# Side-chain replacements in a nanobody against yeast YDL144C

The target was the uncharacterized protein YDL144C from Saccharomyces cerevisiae.

Target sequence: MSRILVIGAGGVGVITALSLWLKKESDVSLVVRSDYDRVLKHGYTIESCDYGRLEGWRPHHIYSSVEDAASAADNQGYNYIVVTTKNIIDGPVNSRVSNIIRPVLEKNKELHGPQLTTHILLVQNGIDIEKEIWAEFPREQYRYTVLSGIQLIGSTKIGSGHISQVGQDHLSCGAFDPQDAAAIQAANDFVRMYSNEGQNFVEFDPRVRYSRWKKLLYNAAINTSTALVGLDVPRCLEFGVNKKSTEIEVFHPAMREIIAIAASEGIIIEEEFITMFTEITRKKVFKPSMCVDCEKGQLMELEVILGNPIRIAKRNGVATPTLSILYNLLVLVQAKLKERKGLLKFDEKTATLVDE

Starting nanobody, numbered sequentially along the chain: EVQLVESGGGLVKPGGSLRLSCAASGFTFSSYAAAWFRQAPGKEREFVSAISSGGRTVYADSVKGRFTISRDNAKNSLYLQMNSLRAEDTAVYYCAAKYPRTYNWGQYDYWGQGTLVTVSS

A model of the two together, with the target as the first chain:
Amino acid sequence: MSRILVIGAGGVGVITALSLWLKKESDVSLVVRSDYDRVLKHGYTIESCDYGRLEGWRPHHIYSSVEDAASAADNQGYNYIVVTTKNIIDGPVNSRVSNIIRPVLEKNKELHGPQLTTHILLVQNGIDIEKEIWAEFPREQYRYTVLSGIQLIGSTKIGSGHISQVGQDHLSCGAFDPQDAAAIQAANDFVRMYSNEGQNFVEFDPRVRYSRWKKLLYNAAINTSTALVGLDVPRCLEFGVNKKSTEIEVFHPAMREIIAIAASEGIIIEEEFITMFTEITRKKVFKPSMCVDCEKGQLMELEVILGNPIRIAKRNGVATPTLSILYNLLVLVQAKLKERKGLLKFDEKTATLVDE
Amino acid sequence: EVQLVESGGGLVKPGGSLRLSCAASGFTFSSYAAAWFRQAPGKEREFVSAISSGGRTVYADSVKGRFTISRDNAKNSLYLQMNSLRAEDTAVYYCAAKYPRTYNWGQYDYWGQGTLVTVSS
């Protein structure tokens, strides 16, 4: 029975833990930070379009921190670490994925040495998110694989210990290194452990990098634009000049730039996806995740969605006039969010940053 | 031995046309994505165009409508038809190839030595 640690108890993380728990093939642990005491005493209330309504639900184990999960007296090592947190690489240092997972990797190594391979599943948006893991954990010192989870789900924490899922769970899981046989096997095993026949959709993804670049068309053009202006997608499209300027002058150019950047990295994305992604939410009055995060006063995944592709574009000589404007305006929005959270201080007397 | 060899570079006047070729050997070219990059003197290398193994194409905005990438898998060859050439197109042009399923973090696997294109009156 695989031992699985799910890190992040937002809408995605809780539904991930529930799906694994329902399958009855895994020992499921969840790191629950701010809601720990509430969930310990009362469990979760879950309203799921896939799994129905649950009251008082808990996975097999809950912990208030990753450190506590790693140091638990009965910890026999985790086979999988599933990271569902937002990846805010310009945020606090302790929020970096490598720092978050380090206690578990160190404990697995202490308990088993090379006998346990740790499978790190990143269920996070963006591109180049695996590079931090490779850089921070040398393969001669640690036994691990890095897996990609692309999850299309409408799941939100709507209160302490209360999760609402309104969109069917669709997970694509694959290996970042498609030549790593252990990673491919681990991804296929996770697909089986996550699958709840007829209740969700989960598949093996043989082309992880293609899939992430393709999803980035939507994230880099639409998530970013909606977050910048605080509007749902239909409003962005209808409020444009002649009801056309948003898609013609913002969405499509941003998507074409992403396609060119991906191509400069050897990943060819079909131009027909520009139309597909523009149309997929045209008639759906909802706000994409980055817009929602911004409205909640939460930091955005700005660097993995826009910063990283722009850095690749600069390296490869790809022009990004649309993406660069979006990025630089969103850097200001991110700074405003950081200031409100006390992570950035501006001295109004001198008109300068205090921590420069 | 894997080789990519560019040819067809030369001097051309503004508004003129030129066709570049790239001959591939030592690997199964038909399974690879292929691309053209260029580097002007004193500037960094810049993406020009790419074509998938299945024939789908991508162009940098600066060349779209003027350049056409194509491939002939039977001849293991990649082409770039360059029309309406401008002084800004002056550069060494490089052919590159990448196997789409190889994990190499987005870098092209194989590169040619380049062919010089000069657009000048």

All structures and binding effects described here were predicted by computer, not measured.

## Round 1: R101K/W105H

R101K/W105H made the nanobody a far better predicted binder, and the variant became the current lead. In CDR3, Arg101 had grazed the target's Pro178, Pro206 and Arg207, whereas Lys101 grazed Pro178 and Gln179. His105 rested against target Lys131 and Trp134, as tryptophan had. These small shifts did not explain so large a gain, and neither replacement could be credited alone.

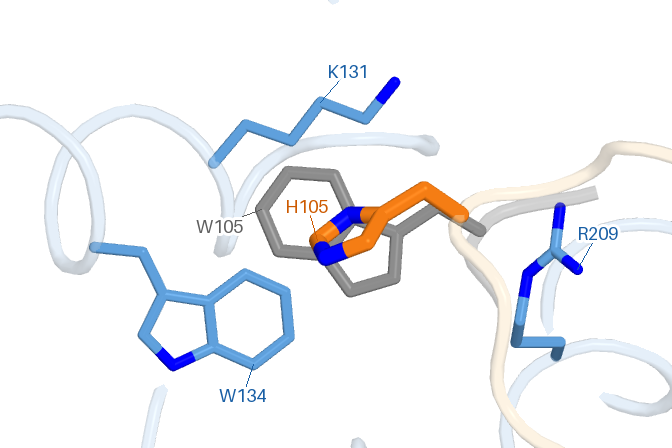
W105H beside target Lys131, Trp134 and Arg209, with the old side chain gray, the new one orange and target residues blue. The close-ups each come from a single predicted structure, whose polar contacts are dashed; a bond that most other predictions lack is treated as absent in the text.

## Round 2: K98S

In predicted binding, the K98S variant underperformed the current lead and was dropped. Lys98 in CDR3 had lain against target Gly266, which serine scarcely reached. Removing a positive charge near target Arg209 did not compensate, nor did a new hydrogen bond to that arginine from binder Asn104. Lysine's reach apparently mattered more than its repulsion.

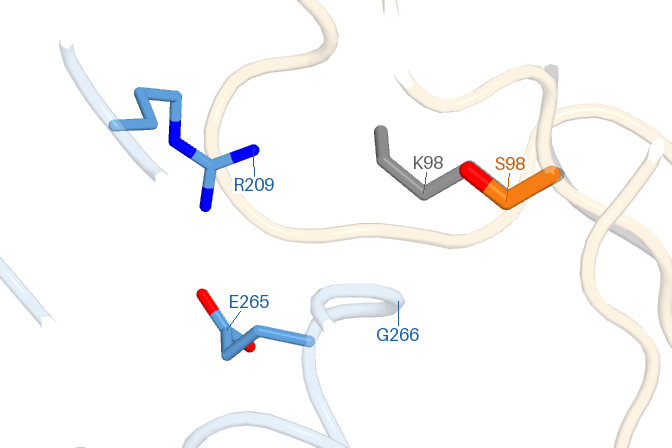
K98S with target Arg209, Glu265 and Gly266.

## Round 3: Y99N/H105W

Under Y99N/H105W, the modelled interaction was favoured, and both CDR3 replacements were carried forward. Position 99 had no lasting target contact before or after. The restored Trp105 still leaned on target Lys131 and Trp134 and added a backbone hydrogen bond to Lys131, while binder Thr102 met target Gln179. These additions may have helped, although an effect of Asn99 on loop shape was also possible.

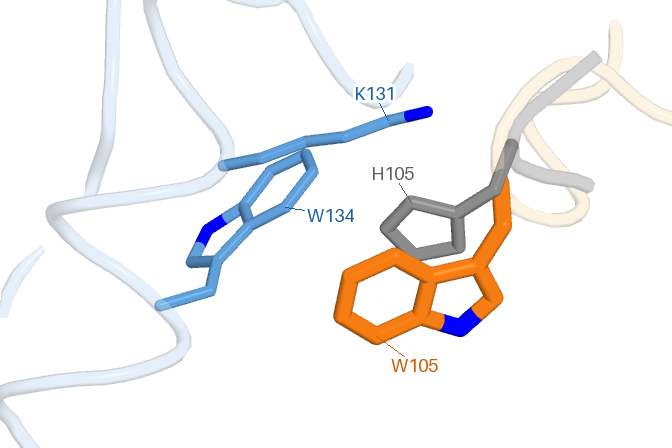
H105W with target Lys131 and Trp134.

## Round 4: S53E/N99T/N104K

S53E/N99T/N104K came out behind the current lead in predicted binding and was discarded. Positions 53 in CDR2 and 99 in CDR3 still made no steady contact, and Lys104 only brushed target Arg209. Binder Tyr103 traded packing against target Glu130 for Pro178, and Trp105 lost its backbone hydrogen bond, suggesting an indirect disturbance of CDR3.

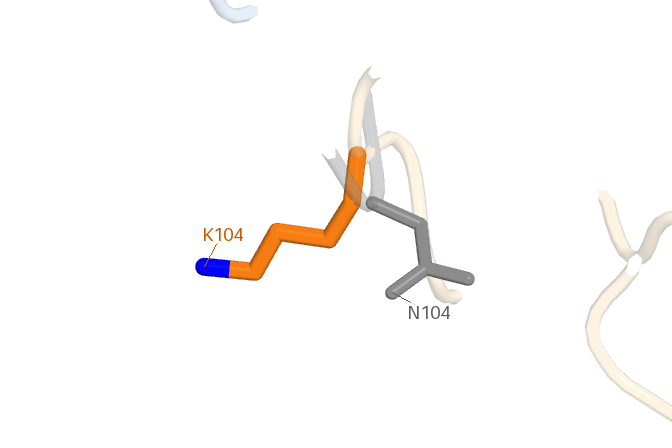
N104K, with no target residue near enough to draw.

## Round 5: N104R/G106H/Y108W

With N104R/G106H/Y108W in CDR3, the binder was expected to grip about as tightly as the current lead, which stayed in place. Arg104, like asparagine, found no steady partner. Gly106 had hardly touched the target, but histidine hydrogen-bonded to its Asp128, Lys131 and Glu265 and reached Ile312 and Arg315. Trp108 bonded to the target backbone at Ser264 instead of Ala263 and Gly266. Contacts lost by binder Lys98, Thr102 and Trp105 may have offset the gains.

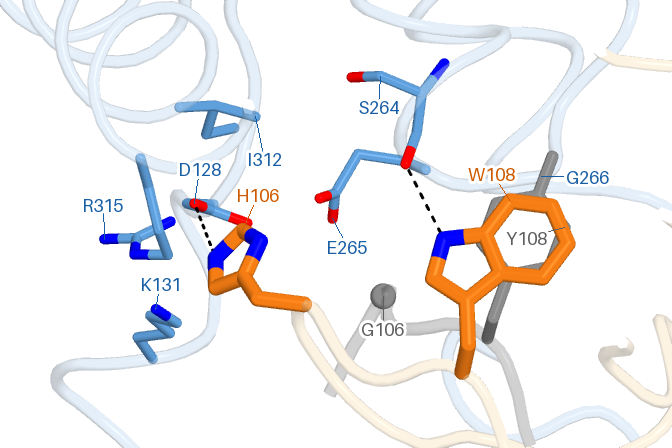
Y108W and G106H among target Asp128, Lys131, Ser264, Glu265, Gly266, Ile312 and Arg315.

## Round 6: K98T

K98T made predicted binding worse and was not kept. Threonine, like serine, barely reached target Gly266, and binder Tyr103 and Tyr108 lost packing against target Trp134 and Ser264, respectively. Both short hydroxyl side chains had now fallen behind lysine, suggesting that this position needed its length, its charge or both.

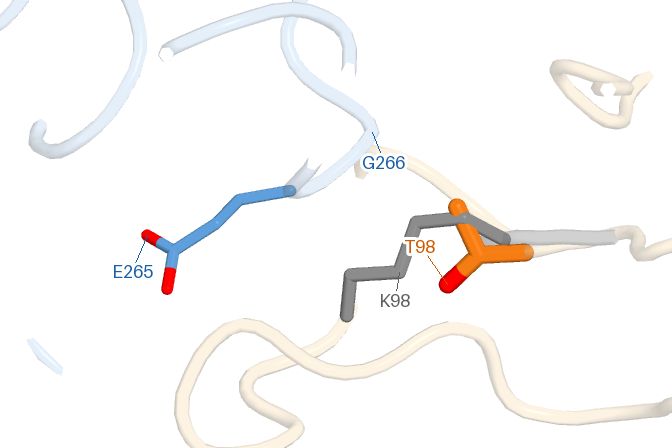
K98T with target Glu265 and Gly266.

## Round 7: Y108W

The Y108W variant fell short of the current lead in computed binding and was set aside. Both rings lay across target Ser264, Glu265 and Gly266, but tyrosine's hydrogen bonds to the Ala263 and Gly266 backbone gave way to bonding at Ser264. Binder Lys98, Tyr103 and Trp105 also lost contacts, so the bulkier indole may have unsettled its neighbours despite gains elsewhere.

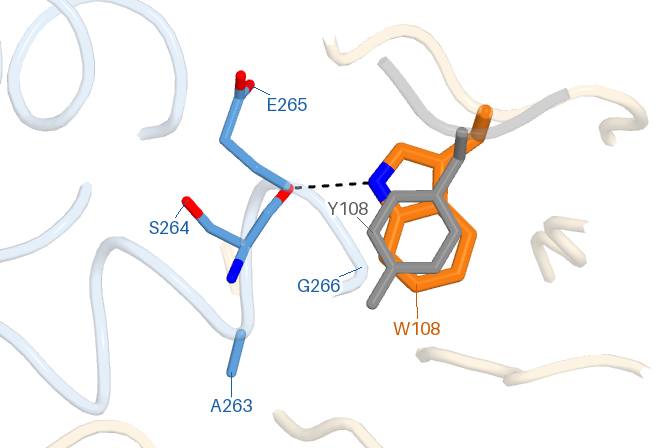
Y108W with target Ala263, Ser264, Glu265 and Gly266.

## Round 8: A33V/G106H

Under A33V/G106H, predicted binding was essentially unaffected, and the current lead was retained. In CDR1, Val33 pressed against target Gly266 and Ile268, which alanine had only skimmed. His106, however, found no stable partner this time. Binder Arg56 lost packing against target Glu270, and Tyr103 shifted from target Glu130 and Trp134 toward Phe176 and Pro178, perhaps cancelling the added hydrophobic contact.

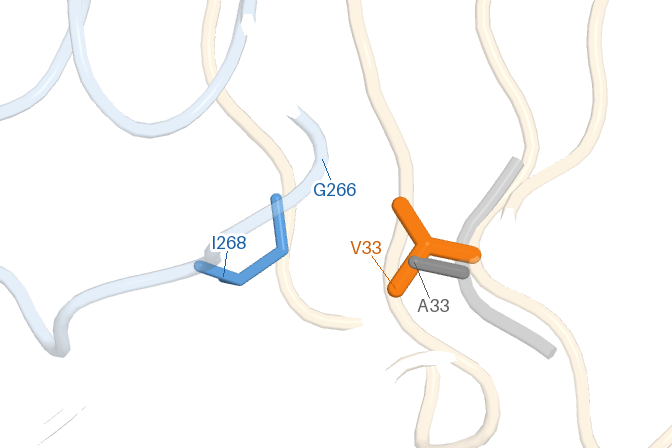
A33V with target Gly266 and Ile268.

## Round 9: A33V/G106H/Y108W

A33V/G106H/Y108W came out ahead in predicted binding and became the current lead. Val33 again met target Gly266 and Ile268, and Trp108 bonded to the target's Ser264 backbone. His106 now hydrogen-bonded to target Asp128 and Glu265 and nestled against Lys131 and Ile312. Binder Lys98 exchanged its Gly266 contact for a hydrogen bond to the target's Glu265 backbone.

Y108W had been unfavourable alone, yet it was all that separated this variant from round 8. The replacements therefore seemed to cooperate, perhaps because Trp108 helped position His106, which had engaged the target only in its company.

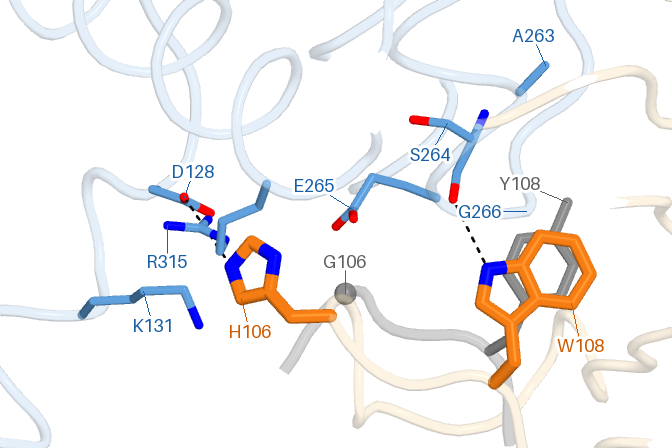
Y108W and G106H among target Asp128, Lys131, Ala263, Ser264, Glu265, Gly266 and Arg315.

## Round 10: S31D/A34M/N104K

Once S31D/A34M/N104K was made, the modelled grip roughly matched that of the current lead, and the replacements were not adopted. CDR1 positions 31 and 34 had no persistent target contact in either form. Lys104 merely grazed target Arg209, as asparagine had.

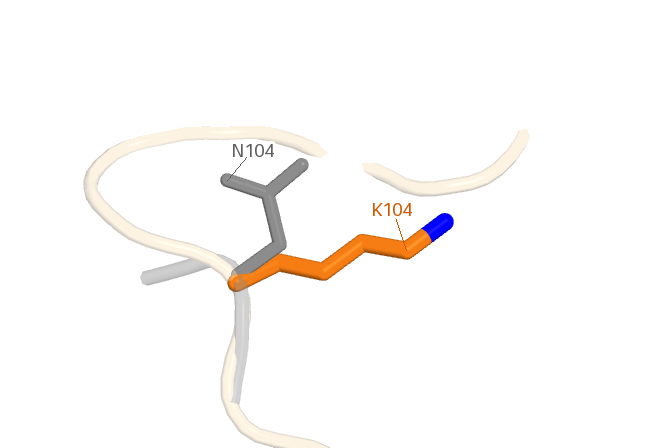
N104K, with no target residue within drawing distance.

## Round 11: G54E/A60V/N104R

G54E/A60V/N104R made little difference to predicted binding, so the current lead stood. Positions 54 in CDR2 and 60 in the framework remained without steady partners. Arg104 gained a backbone hydrogen bond to target Arg209, while binder Arg56 lost its salt bridge to target Glu272, possibly an even trade.

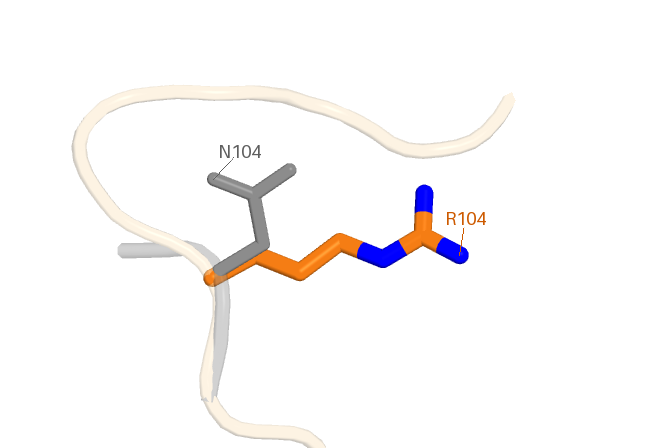
N104R, with no target residue close enough to show.

## Round 12: H106D

The H106D variant underperformed the current lead in predicted binding and was rejected. Aspartate formed salt bridges with target Lys131 and Arg315, but put a negative charge beside Asp128 and Glu265, histidine's former hydrogen-bond partners. Repulsion and the missing bonds probably outweighed the new bridges. Binder Val33 also lost its packing against target Gly266.

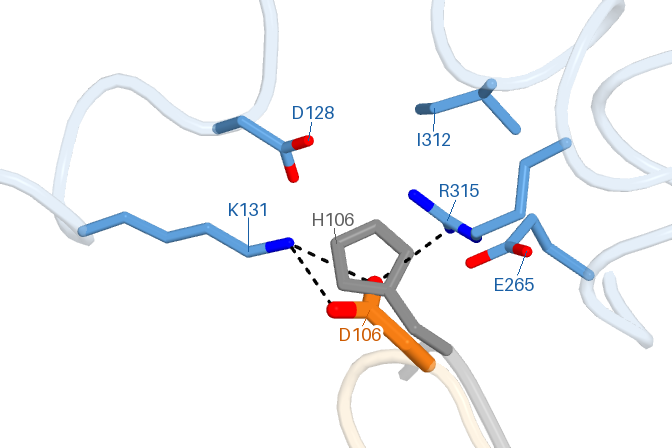
H106D with target Asp128, Lys131, Glu265, Ile312 and Arg315.

## Round 13: S31D/A60V/N104R

Under S31D/A60V/N104R, computed binding stayed about the same, and nothing was carried forward. Positions 31 and 60 still lacked steady contacts, and position 104 still only brushed target Arg209. Binder Trp105 gained a hydrogen bond to target Glu130, perhaps balanced by Arg56 losing its bridge to target Glu272 and approaching the like-charged Arg207.

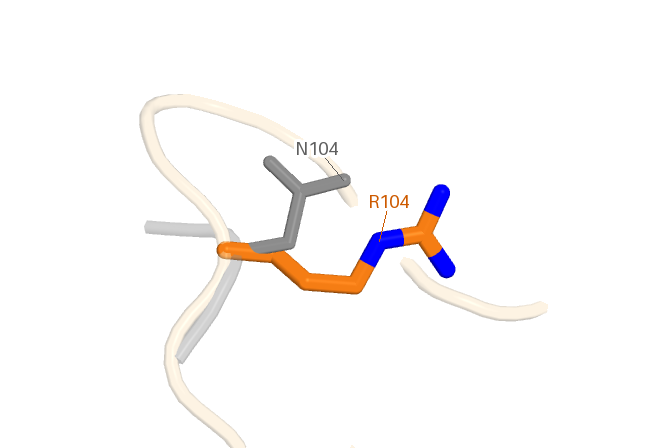
N104R, with no target residue near enough to appear.

## Round 14: V33L/Y103K

V33L/Y103K came out behind the current lead in predicted binding and was dropped. Leu33 kept contact with target Gly266 but lost Ile268. Tyr103 had hydrogen-bonded to target Glu130 and Trp134 and covered Trp134, Phe176, Asp177 and Pro178, whereas lysine held only Asp177, with a salt bridge. Losing the ring's broad contact was a plausible cause, but neither replacement was tried alone.

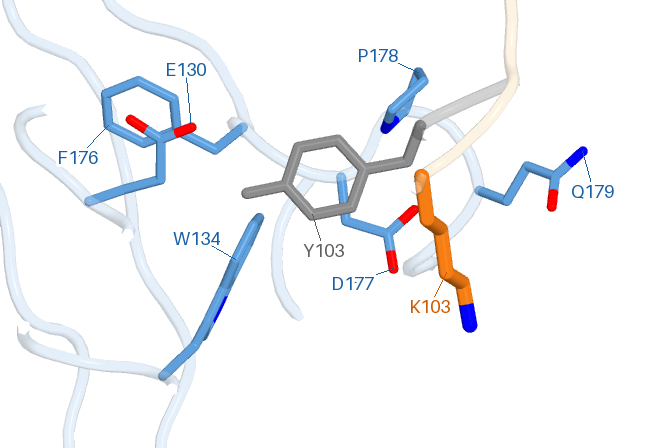
Y103K with target Glu130, Trp134, Phe176, Asp177, Pro178 and Gln179.

## The final design: A33V/Y99N/R101K/G106H/Y108W

The round 9 variant was the best overall, with a confidently modelled interface and far better predicted binding than the starting nanobody.

Final sequence: EVQLVESGGGLVKPGGSLRLSCAASGFTFSSYVAAWFRQAPGKEREFVSAISSGGRTVYADSVKGRFTISRDNAKNSLYLQMNSLRAEDTAVYYCAAKNPKTYNWHQWDYWGQGTLVTVSS

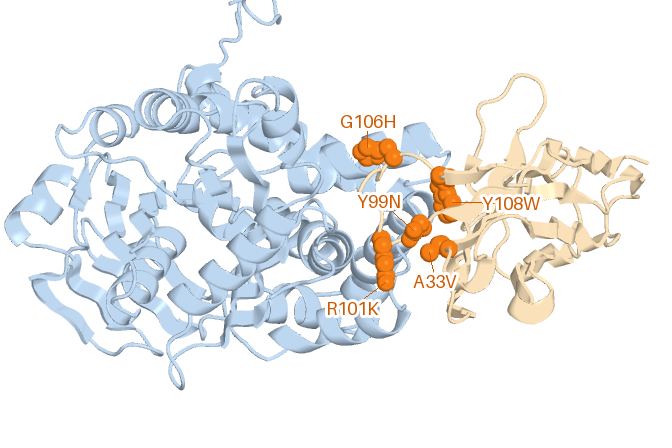
The whole final complex, with the target pale blue, the binder pale orange and side chains differing from the start as orange spheres.

## What the predictions favoured

The predictions favoured a binder that covered the target from Ala263 to Ile268, using a compact hydrophobic Val33, a long Lys98 and an aromatic residue at 108. Tryptophan there was an improvement only alongside Val33 and His106. Binder Phe37, Phe47, Ser52 and Val58 lined the same stretch, while Arg56 and Lys64 paired with target Glu272 and Glu271, though none of these was varied.

In CDR3, the favoured design placed Tyr103, a ring with a hydroxyl, against target Glu130, Trp134 and Phe176, and a hydrogen-bonding His106 between target Asp128 and Glu265. Asn99 and Lys101 arrived with predicted gains, but their own contributions remained unresolved. Variants altering binder positions 31, 34, 53, 54, 60 or 104 brought no predicted benefit.

The models disfavoured short hydroxyl side chains at 98, an acid at 106, Y108W on its own, and leucine at 33 combined with lysine at 103.